# Mutating a nanobody against a C4-type zinc ribbon domain-containing protein

The target is a C4-type zinc ribbon domain-containing protein: MDPILEILIALGDIDAMIRDAESPEYKELGLTEDEDPIEKLKKLREECASKLPPNILKRYEKLKKKYGRGIAPVVGGICTNCFIHLPTSLVTRPDKNKKLETCPNCGIYVYWTK

The starting nanobody, numbered sequentially along its chain: ELQLVESGGGLVQAGGSLTVSCAASGFTFRIDNMGWSRQAPGKERELVAAISYDGIARYADTVKGRFTISRDNAKNTLYLQMNSLKPEDTAMYYCAAHTIVFIFGRTPPELYWGQGTQVTVSG

The two are predicted to dock like this:
């Protein structure tokens, strides 16, 4: 897997975990009872983001502001940000996840699952 | 297993309004991105609208200003309010949902589709 893509996936996961820990629905379930886990996640987020080239981080942040996330998995050939089926030429490539890619429809960073 | 069931489709006159909804049921802690796609006879499935967990919405150009997507995270229900309907809006409307769970370790990303609800615009 491309090293920059690995960092972007981790950043996306950290951002999702912070959002979950801060949500009223998850606070109501008692799954985020300690503010220390949230502050640890925020510190991990800063460390993770610092490993990205500045232009990639800027694009990630812009996508996150626009869509609520900066990176999305492709599942069964479908972009999970915009729910369109990607072109067969992309879905069938043997070099998936070996370079940084974006969805041709919505422009979000993508990674392939399967 | 997450199940998606659409409802609210039907026959409506051009210029009319209709709301379709999608109820999600089954075990999940969080449903991430949700959306509506549609497929008319003889055409490919196309995006109509998508909405993030935080409520950030986006729309296909063909429906902007006429359609509104919303979600109720407490009820795990997705809505599409369709106004100023046109005959070209006639299609089967499908609900989609994406999940990743982190509480017990990261799960593989999963994508779920409903069976669809028919919207027919006459006139």
């Amino acid at each position: 897997m491309d090293p920059i893509l690995e960092i972007l996936i981790a950043l996306g996961d950290i951002d999702a975990m912070i959002r979950d820990a801060e949500s009223p629905e998850y606070k109501e379930l008692g799954l985020t009872e300690d503010e220390d886990p949230i502050e640890k996640l925020k510190k991990l987020r800063e460390e993770c983001a610092s490993k990205l080239p500045p232009n990639i981080l800027k694009r990630y942040e812009k996508l996150k502001k626009k869509y609520g996330r900066g990176i999305a998995p492709v599942v069964g050939g479908i972009c999970t940000n915009c729910f369109i089926h990607l072109p067969t030429s992309l879905v069938t490539r043997p070099d998936k996840n070996k370079k940084l890619e974006t969805c041709p429809n919505c422009g979000i960073y993508v990674y392939w699952t399967k | 297993e997450l199940q998606l069931v659409e409802s609210g489709g039907g026959l409506v006159q051009a210029g009319g309004s209709l709301t379709v909804s999608c109820a999600a049921s089954g075990f999940t802690f969080r449903i991430d991105n949700m959306g509506w796609s549609r497929q008319a006879p003889g055409k490919e499935r196309e995006l109509v609208a998508a909405i993030s967990y935080d409520g950030i919405a986006r729309y296909a150009d063909t429906v902007k200003g006429r359609f509104t997507i919303s979600r109720d995270n407490a009820k795990n229900t997705l809505y599409l309010q369709m106004n100023s309907l046109k005959p070209e809006d006639t299609a089967m409307y499908y609900c989609a949902a994406h999940t990743i769970v982190f509480i017990f370790g990261r799960t593989p990303p999963e994508l779920y589709w409903g069976q669809g609800t028919q919207v027919t615009v006459s006139g």

All structures and binding outcomes here are computed predictions, with no measured affinities behind them.

## P109→D + L111→V

Mutating two CDR3 residues together, P109→D + L111→V, improves predicted binding. D109 still rests against target P73 but gives up the proline's contact with target T113. The shorter V111 keeps target V75 and F83 while losing I78. Nanobody W113 now reaches F83 as nanobody A50 leaves it, and nanobody D54 loses its salt bridge to target R19. These shifts offer no clear explanation, and neither mutation can be credited alone. The pair becomes the baseline.

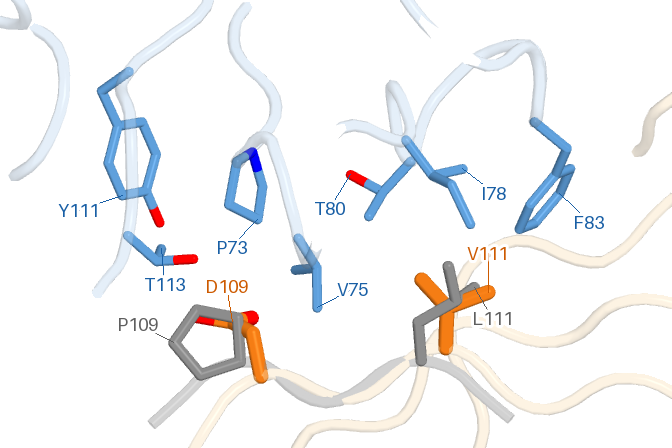
P109→D + L111→V near target P73, V75, I78 and F83, with old side chains in gray, new ones in orange and target residues in blue. The close-ups each come from a single predicted structure, whose polar contacts are dashed; the text follows the consensus of the predictions, so the two can differ.

## D109→T

The D109→T variant underperforms the baseline in silico. Threonine lies against target P73 just as aspartate does, although elsewhere nanobody R58 loses a hydrogen bond to target N81. The local packing does not account for the drop. D109 stays.

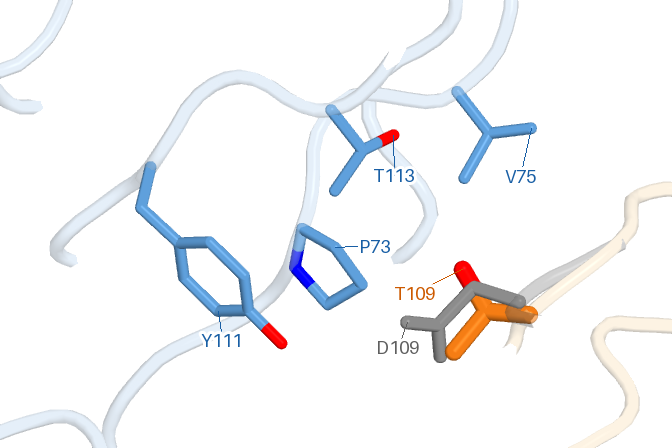
D109→T beside target P73, V75 and T113.

## D32→T

With D32→T in CDR1, predicted affinity is far lower. The aspartate forms salt bridges with target R19 and R69, and without it the nanobody cannot be placed reliably on the target. A neutral threonine presumably cannot stand in for a carboxylate between two arginines, and the baseline keeps D32.

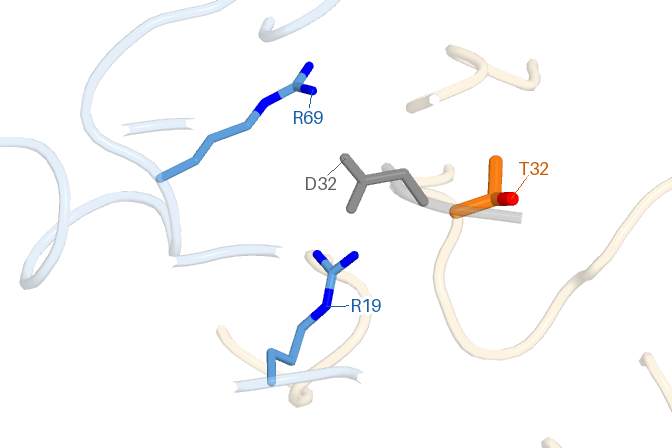
D32→T laid onto the baseline pose, with target R19 and R69.

## I103→Y

I103→Y leaves predicted binding essentially unchanged. This CDR3 isoleucine leans on target Y26, whereas tyrosine meets target M17, and the neighboring nanobody F102 loses touch with target D13. One hydrophobic contact seems to substitute for another. The mutation is not carried forward.

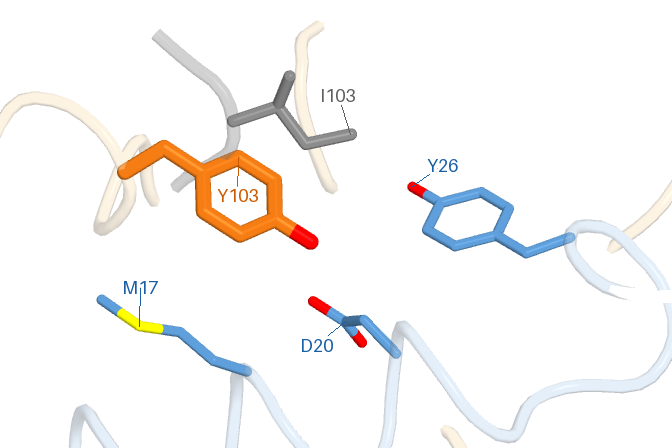
I103→Y, with the old nanobody laid onto the new pose, near target M17, D20 and Y26.

## D109→N

The modelled interaction gets weaker with D109→N. Asparagine is almost the same shape as aspartate, yet it only grazes target P73 and V75, and nanobody D54 comes away from target R19. Since both neutral replacements fall short, the negative charge may matter, though D109 has no salt bridge to confirm that. The baseline stands.

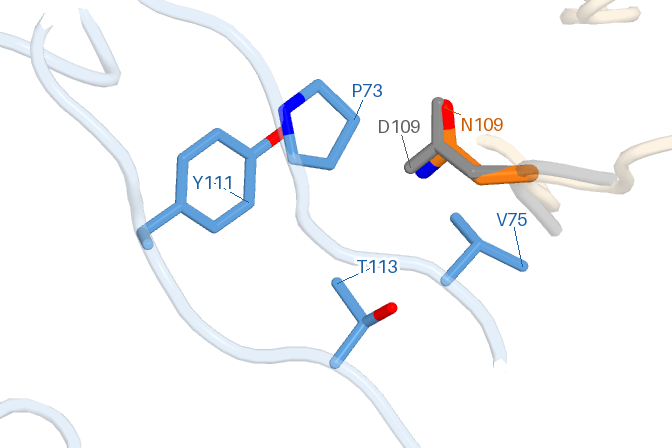
D109→N with target P73, V75, Y111 and T113.

## R30→N

In CDR1, R30→N makes little difference to predicted affinity. The arginine lies against target D20 and forms a salt bridge with it, while asparagine finds no lasting partner. That bridge apparently contributes little overall, in sharp contrast to those of nanobody D32. R30 remains in the baseline.

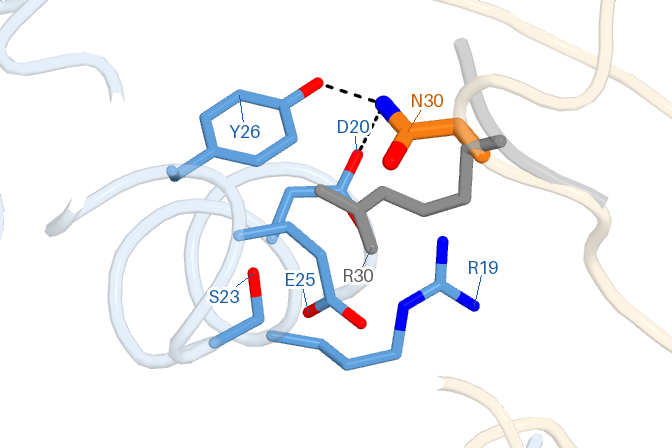
R30→N near target R19, D20 and E25.

## I100→R

I100→R outperforms the baseline in silico. The CDR3 isoleucine has no consistent contact with the target, but arginine reaches a salt bridge with D13 on a target helix, and nanobody F104 picks up target L31. The new charge pair plausibly outweighs the cost of sitting near the positive target R69. This variant is the new baseline.

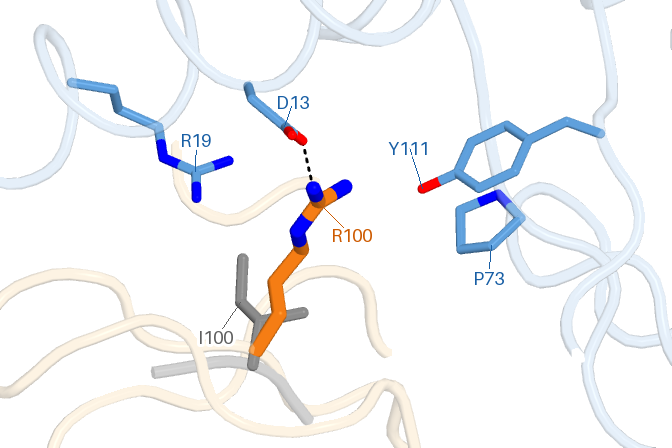
I100→R among target D13, R19, P73 and Y111.

## E110→W

E110→W is expected to hurt binding. Glutamate only brushes target V75, and the much larger tryptophan does no more. Meanwhile nanobody F29 and F104 lose their contacts with target L29 and L31, respectively. The ring seems to find no surface to bury against, and E110 is kept.

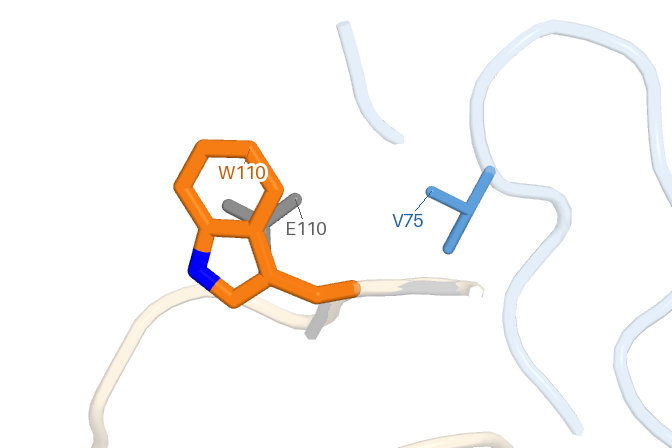
E110→W next to target V75.

## D32→Y

Predicted binding is sharply reduced by D32→Y. In the current baseline the aspartate pairs with target R19; with tyrosine, no dependable binding pose emerges. A small neutral residue and a large one now give the same result, which points to the lost charge more than to size. D32 stays.

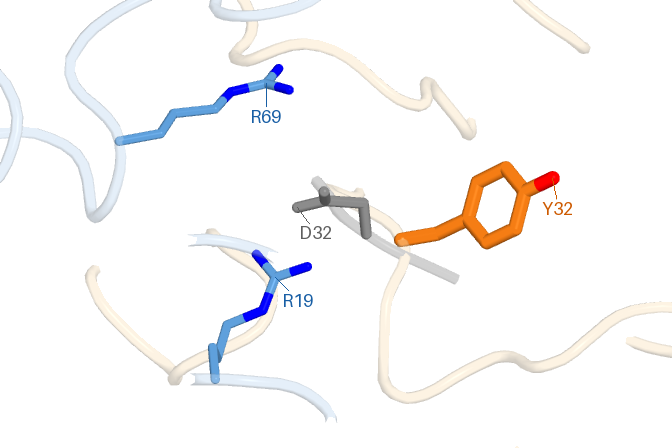
D32→Y laid onto the baseline pose, beside target R19 and R69.

## Y53→R

With Y53→R in CDR2, the modelled interaction gets stronger. Tyrosine lies against target R19 and hydrogen-bonds to target E25. Arginine keeps the R19 contact despite their like charges, adds packing against target Y26 and forms a salt bridge with target D20. E25 gains a new partner in nanobody framework residue N73, while nanobody R30 draws away from R19 and D20. Engaging both acids this way probably explains the gain, and R53 joins the baseline.

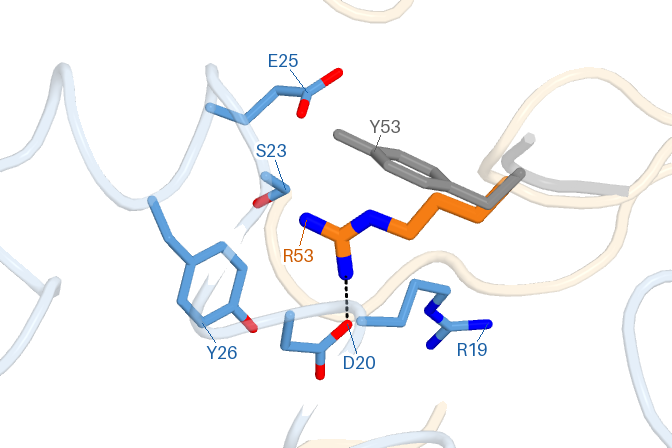
Y53→R facing target R19, D20, E25 and Y26.

## N33→E + V101→W

Predicted affinity is lower for N33→E + V101→W. Nanobody N33 sits against target R69 and F83 and hydrogen-bonds to the backbone of target T80 and N81. Glutamate keeps the packing and gains a salt bridge to R69, but loses the backbone bonds. At nanobody position 101, either side chain merely skims target Y26. The lost bonds are a plausible cause, although the two mutations cannot be separated here. Neither is kept.

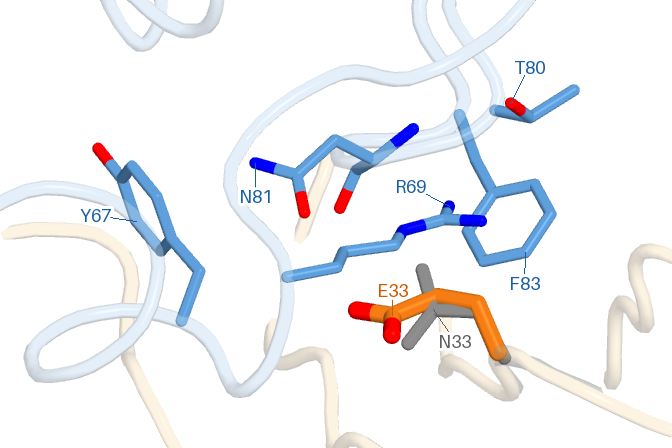
N33→E near target R69, T80, N81 and F83.

## R53→Y + I56→A

The combination R53→Y + I56→A underperforms in silico. The restored tyrosine hydrogen-bonds to target E25 again, but the arginine's contacts with target D20 and Y26 go, as does the hold of nanobody N73 on E25. Nanobody R30 pairs with D20 instead. A56 still touches target Y67, with less surface to offer than isoleucine. The result fits the earlier preference for R53, though the alanine may share the blame. The baseline keeps R53 and I56.

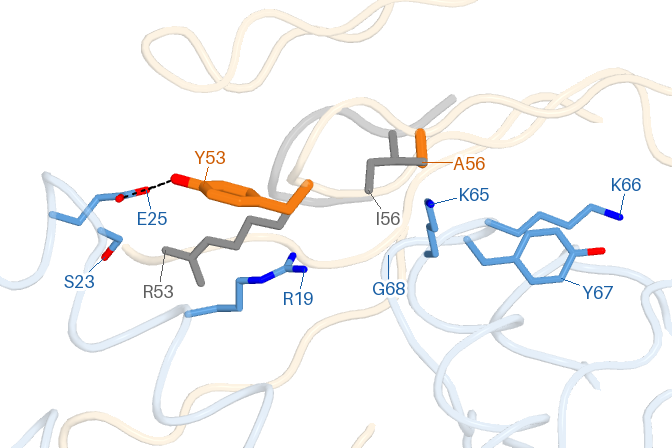
R53→Y + I56→A with target R19, E25 and Y67.

## N33→I

N33→I reduces predicted binding. Isoleucine fits against target R69, N81 and F83, but its side chain cannot hydrogen-bond to the loop backbone. CDR3 contacts also shift, with nanobody R100 gaining target D13 and A16 as nanobody F102 loses them. This single mutation suggests that packing alone is not enough at position 33, and N33 stays.

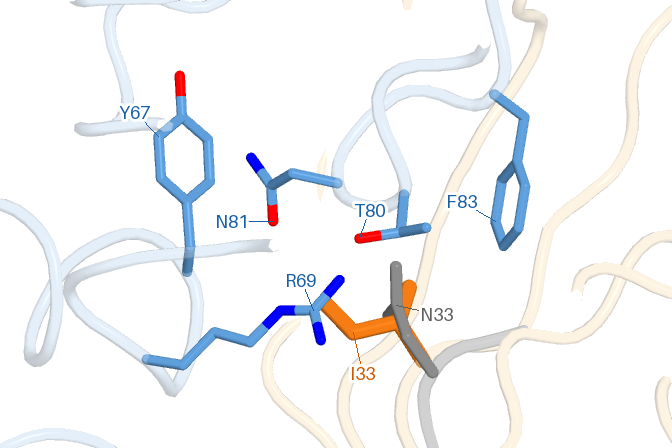
N33→I beside target R69, T80, N81 and F83.

## N33→D + R106→Y

Together, N33→D + R106→Y weaken the modelled interaction. Like glutamate, aspartate trades the backbone hydrogen bonds for a salt bridge with target R69; a carboxylate lacks the donor group of an amide. In CDR3, R106 forms a salt bridge with target D13 and a hydrogen bond with target Y111, whereas tyrosine holds on to nothing consistently. Either loss could be responsible, and both mutations are dropped.

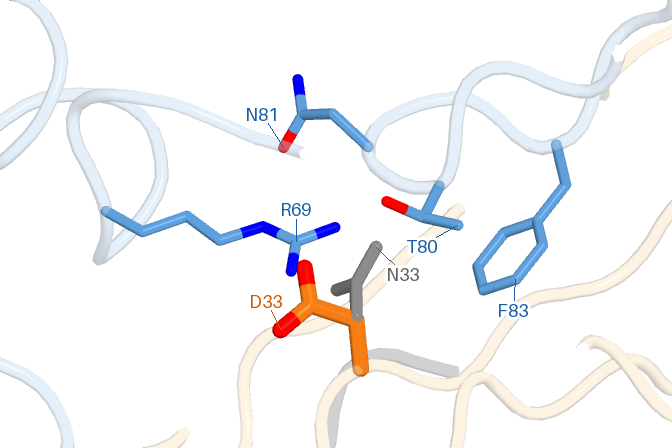
N33→D with target R69, T80, N81 and F83.

## N33→R + F104→R

The N33→R + F104→R variant is about level with the baseline in silico. R33 hydrogen-bonds to the backbone of target Y67 and N81 and to the N81 side chain, while still lying against target R69 and F83. Nanobody position 104 has no persistent target contact in this baseline or in the variant. Arginine seems to replace the asparagine's bonds adequately, but the pair is not adopted.

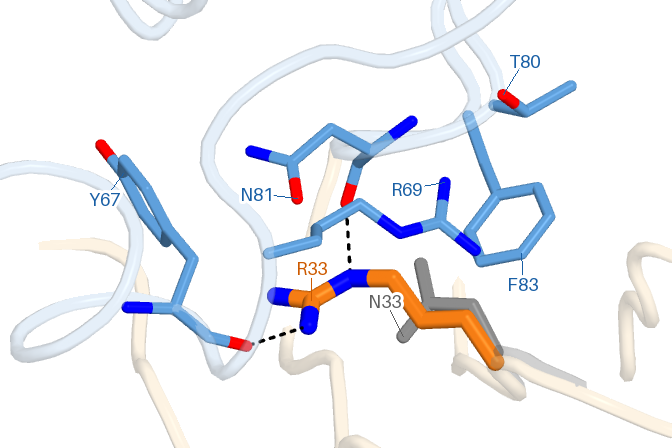
N33→R among target Y67, R69, N81 and F83.

## N33→R

On its own, N33→R also leaves predicted binding about the same. Arginine again bonds to the backbone of target Y67 and N81, where asparagine uses T80 and N81. A hydrogen bond to the target backbone thus appears to be what separates these two residues from isoleucine and the acids. The comparison also implies that F104→R has little effect. The baseline retains N33.

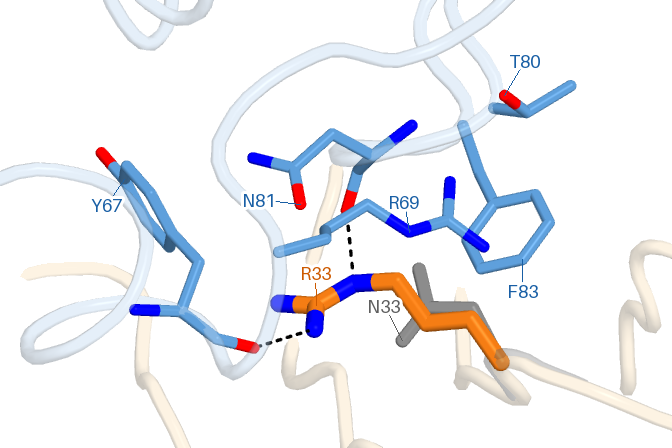
N33→R near target Y67, T80, N81 and F83.

## The final design and what the target wants

The best design carries Y53→R + I100→R + P109→D + L111→V, and its predicted binding is greatly improved over the starting nanobody.

Its sequence is: ELQLVESGGGLVQAGGSLTVSCAASGFTFRIDNMGWSRQAPGKERELVAAISRDGIARYADTVKGRFTISRDNAKNTLYLQMNSLKPEDTAMYYCAAHTRVFIFGRTPDEVYWGQGTQVTVSG

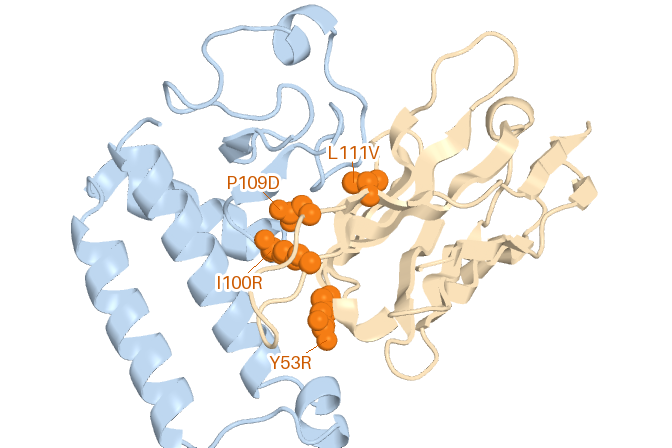
The final complex, with the target in pale blue, the nanobody in pale orange and side chains that differ from the start as orange spheres.

Above all, the predictions favor aspartate at nanobody position 32, between target R19 and R69. Position 33 does best with a side chain that can hydrogen-bond to the target backbone around N81, either asparagine or arginine. Arginine is favored at 53, where it reaches target D20 and Y26, and at 100. The reason for R100 is less certain, since its salt bridge to target D13 is absent from the final model, where nanobody R106 serves that acid. At 109, aspartate is preferred to threonine or asparagine.

Around these polar contacts, the modelled interface relies on hydrophobic and aromatic packing. Nanobody A96, H98, V111 and W113 gather around target F83, nanobody F102 covers target A16 and M17, and nanobody I103 meets target Y26 and L31. Most of these positions are not varied, so their importance is inferred from the structure.

The predictions argue against neutralizing nanobody D32, giving up the backbone bonds at 33, or placing tryptophan at 110. Nanobody positions 30, 103 and 104 tolerate the substitutions tried, with no expected gain in binding.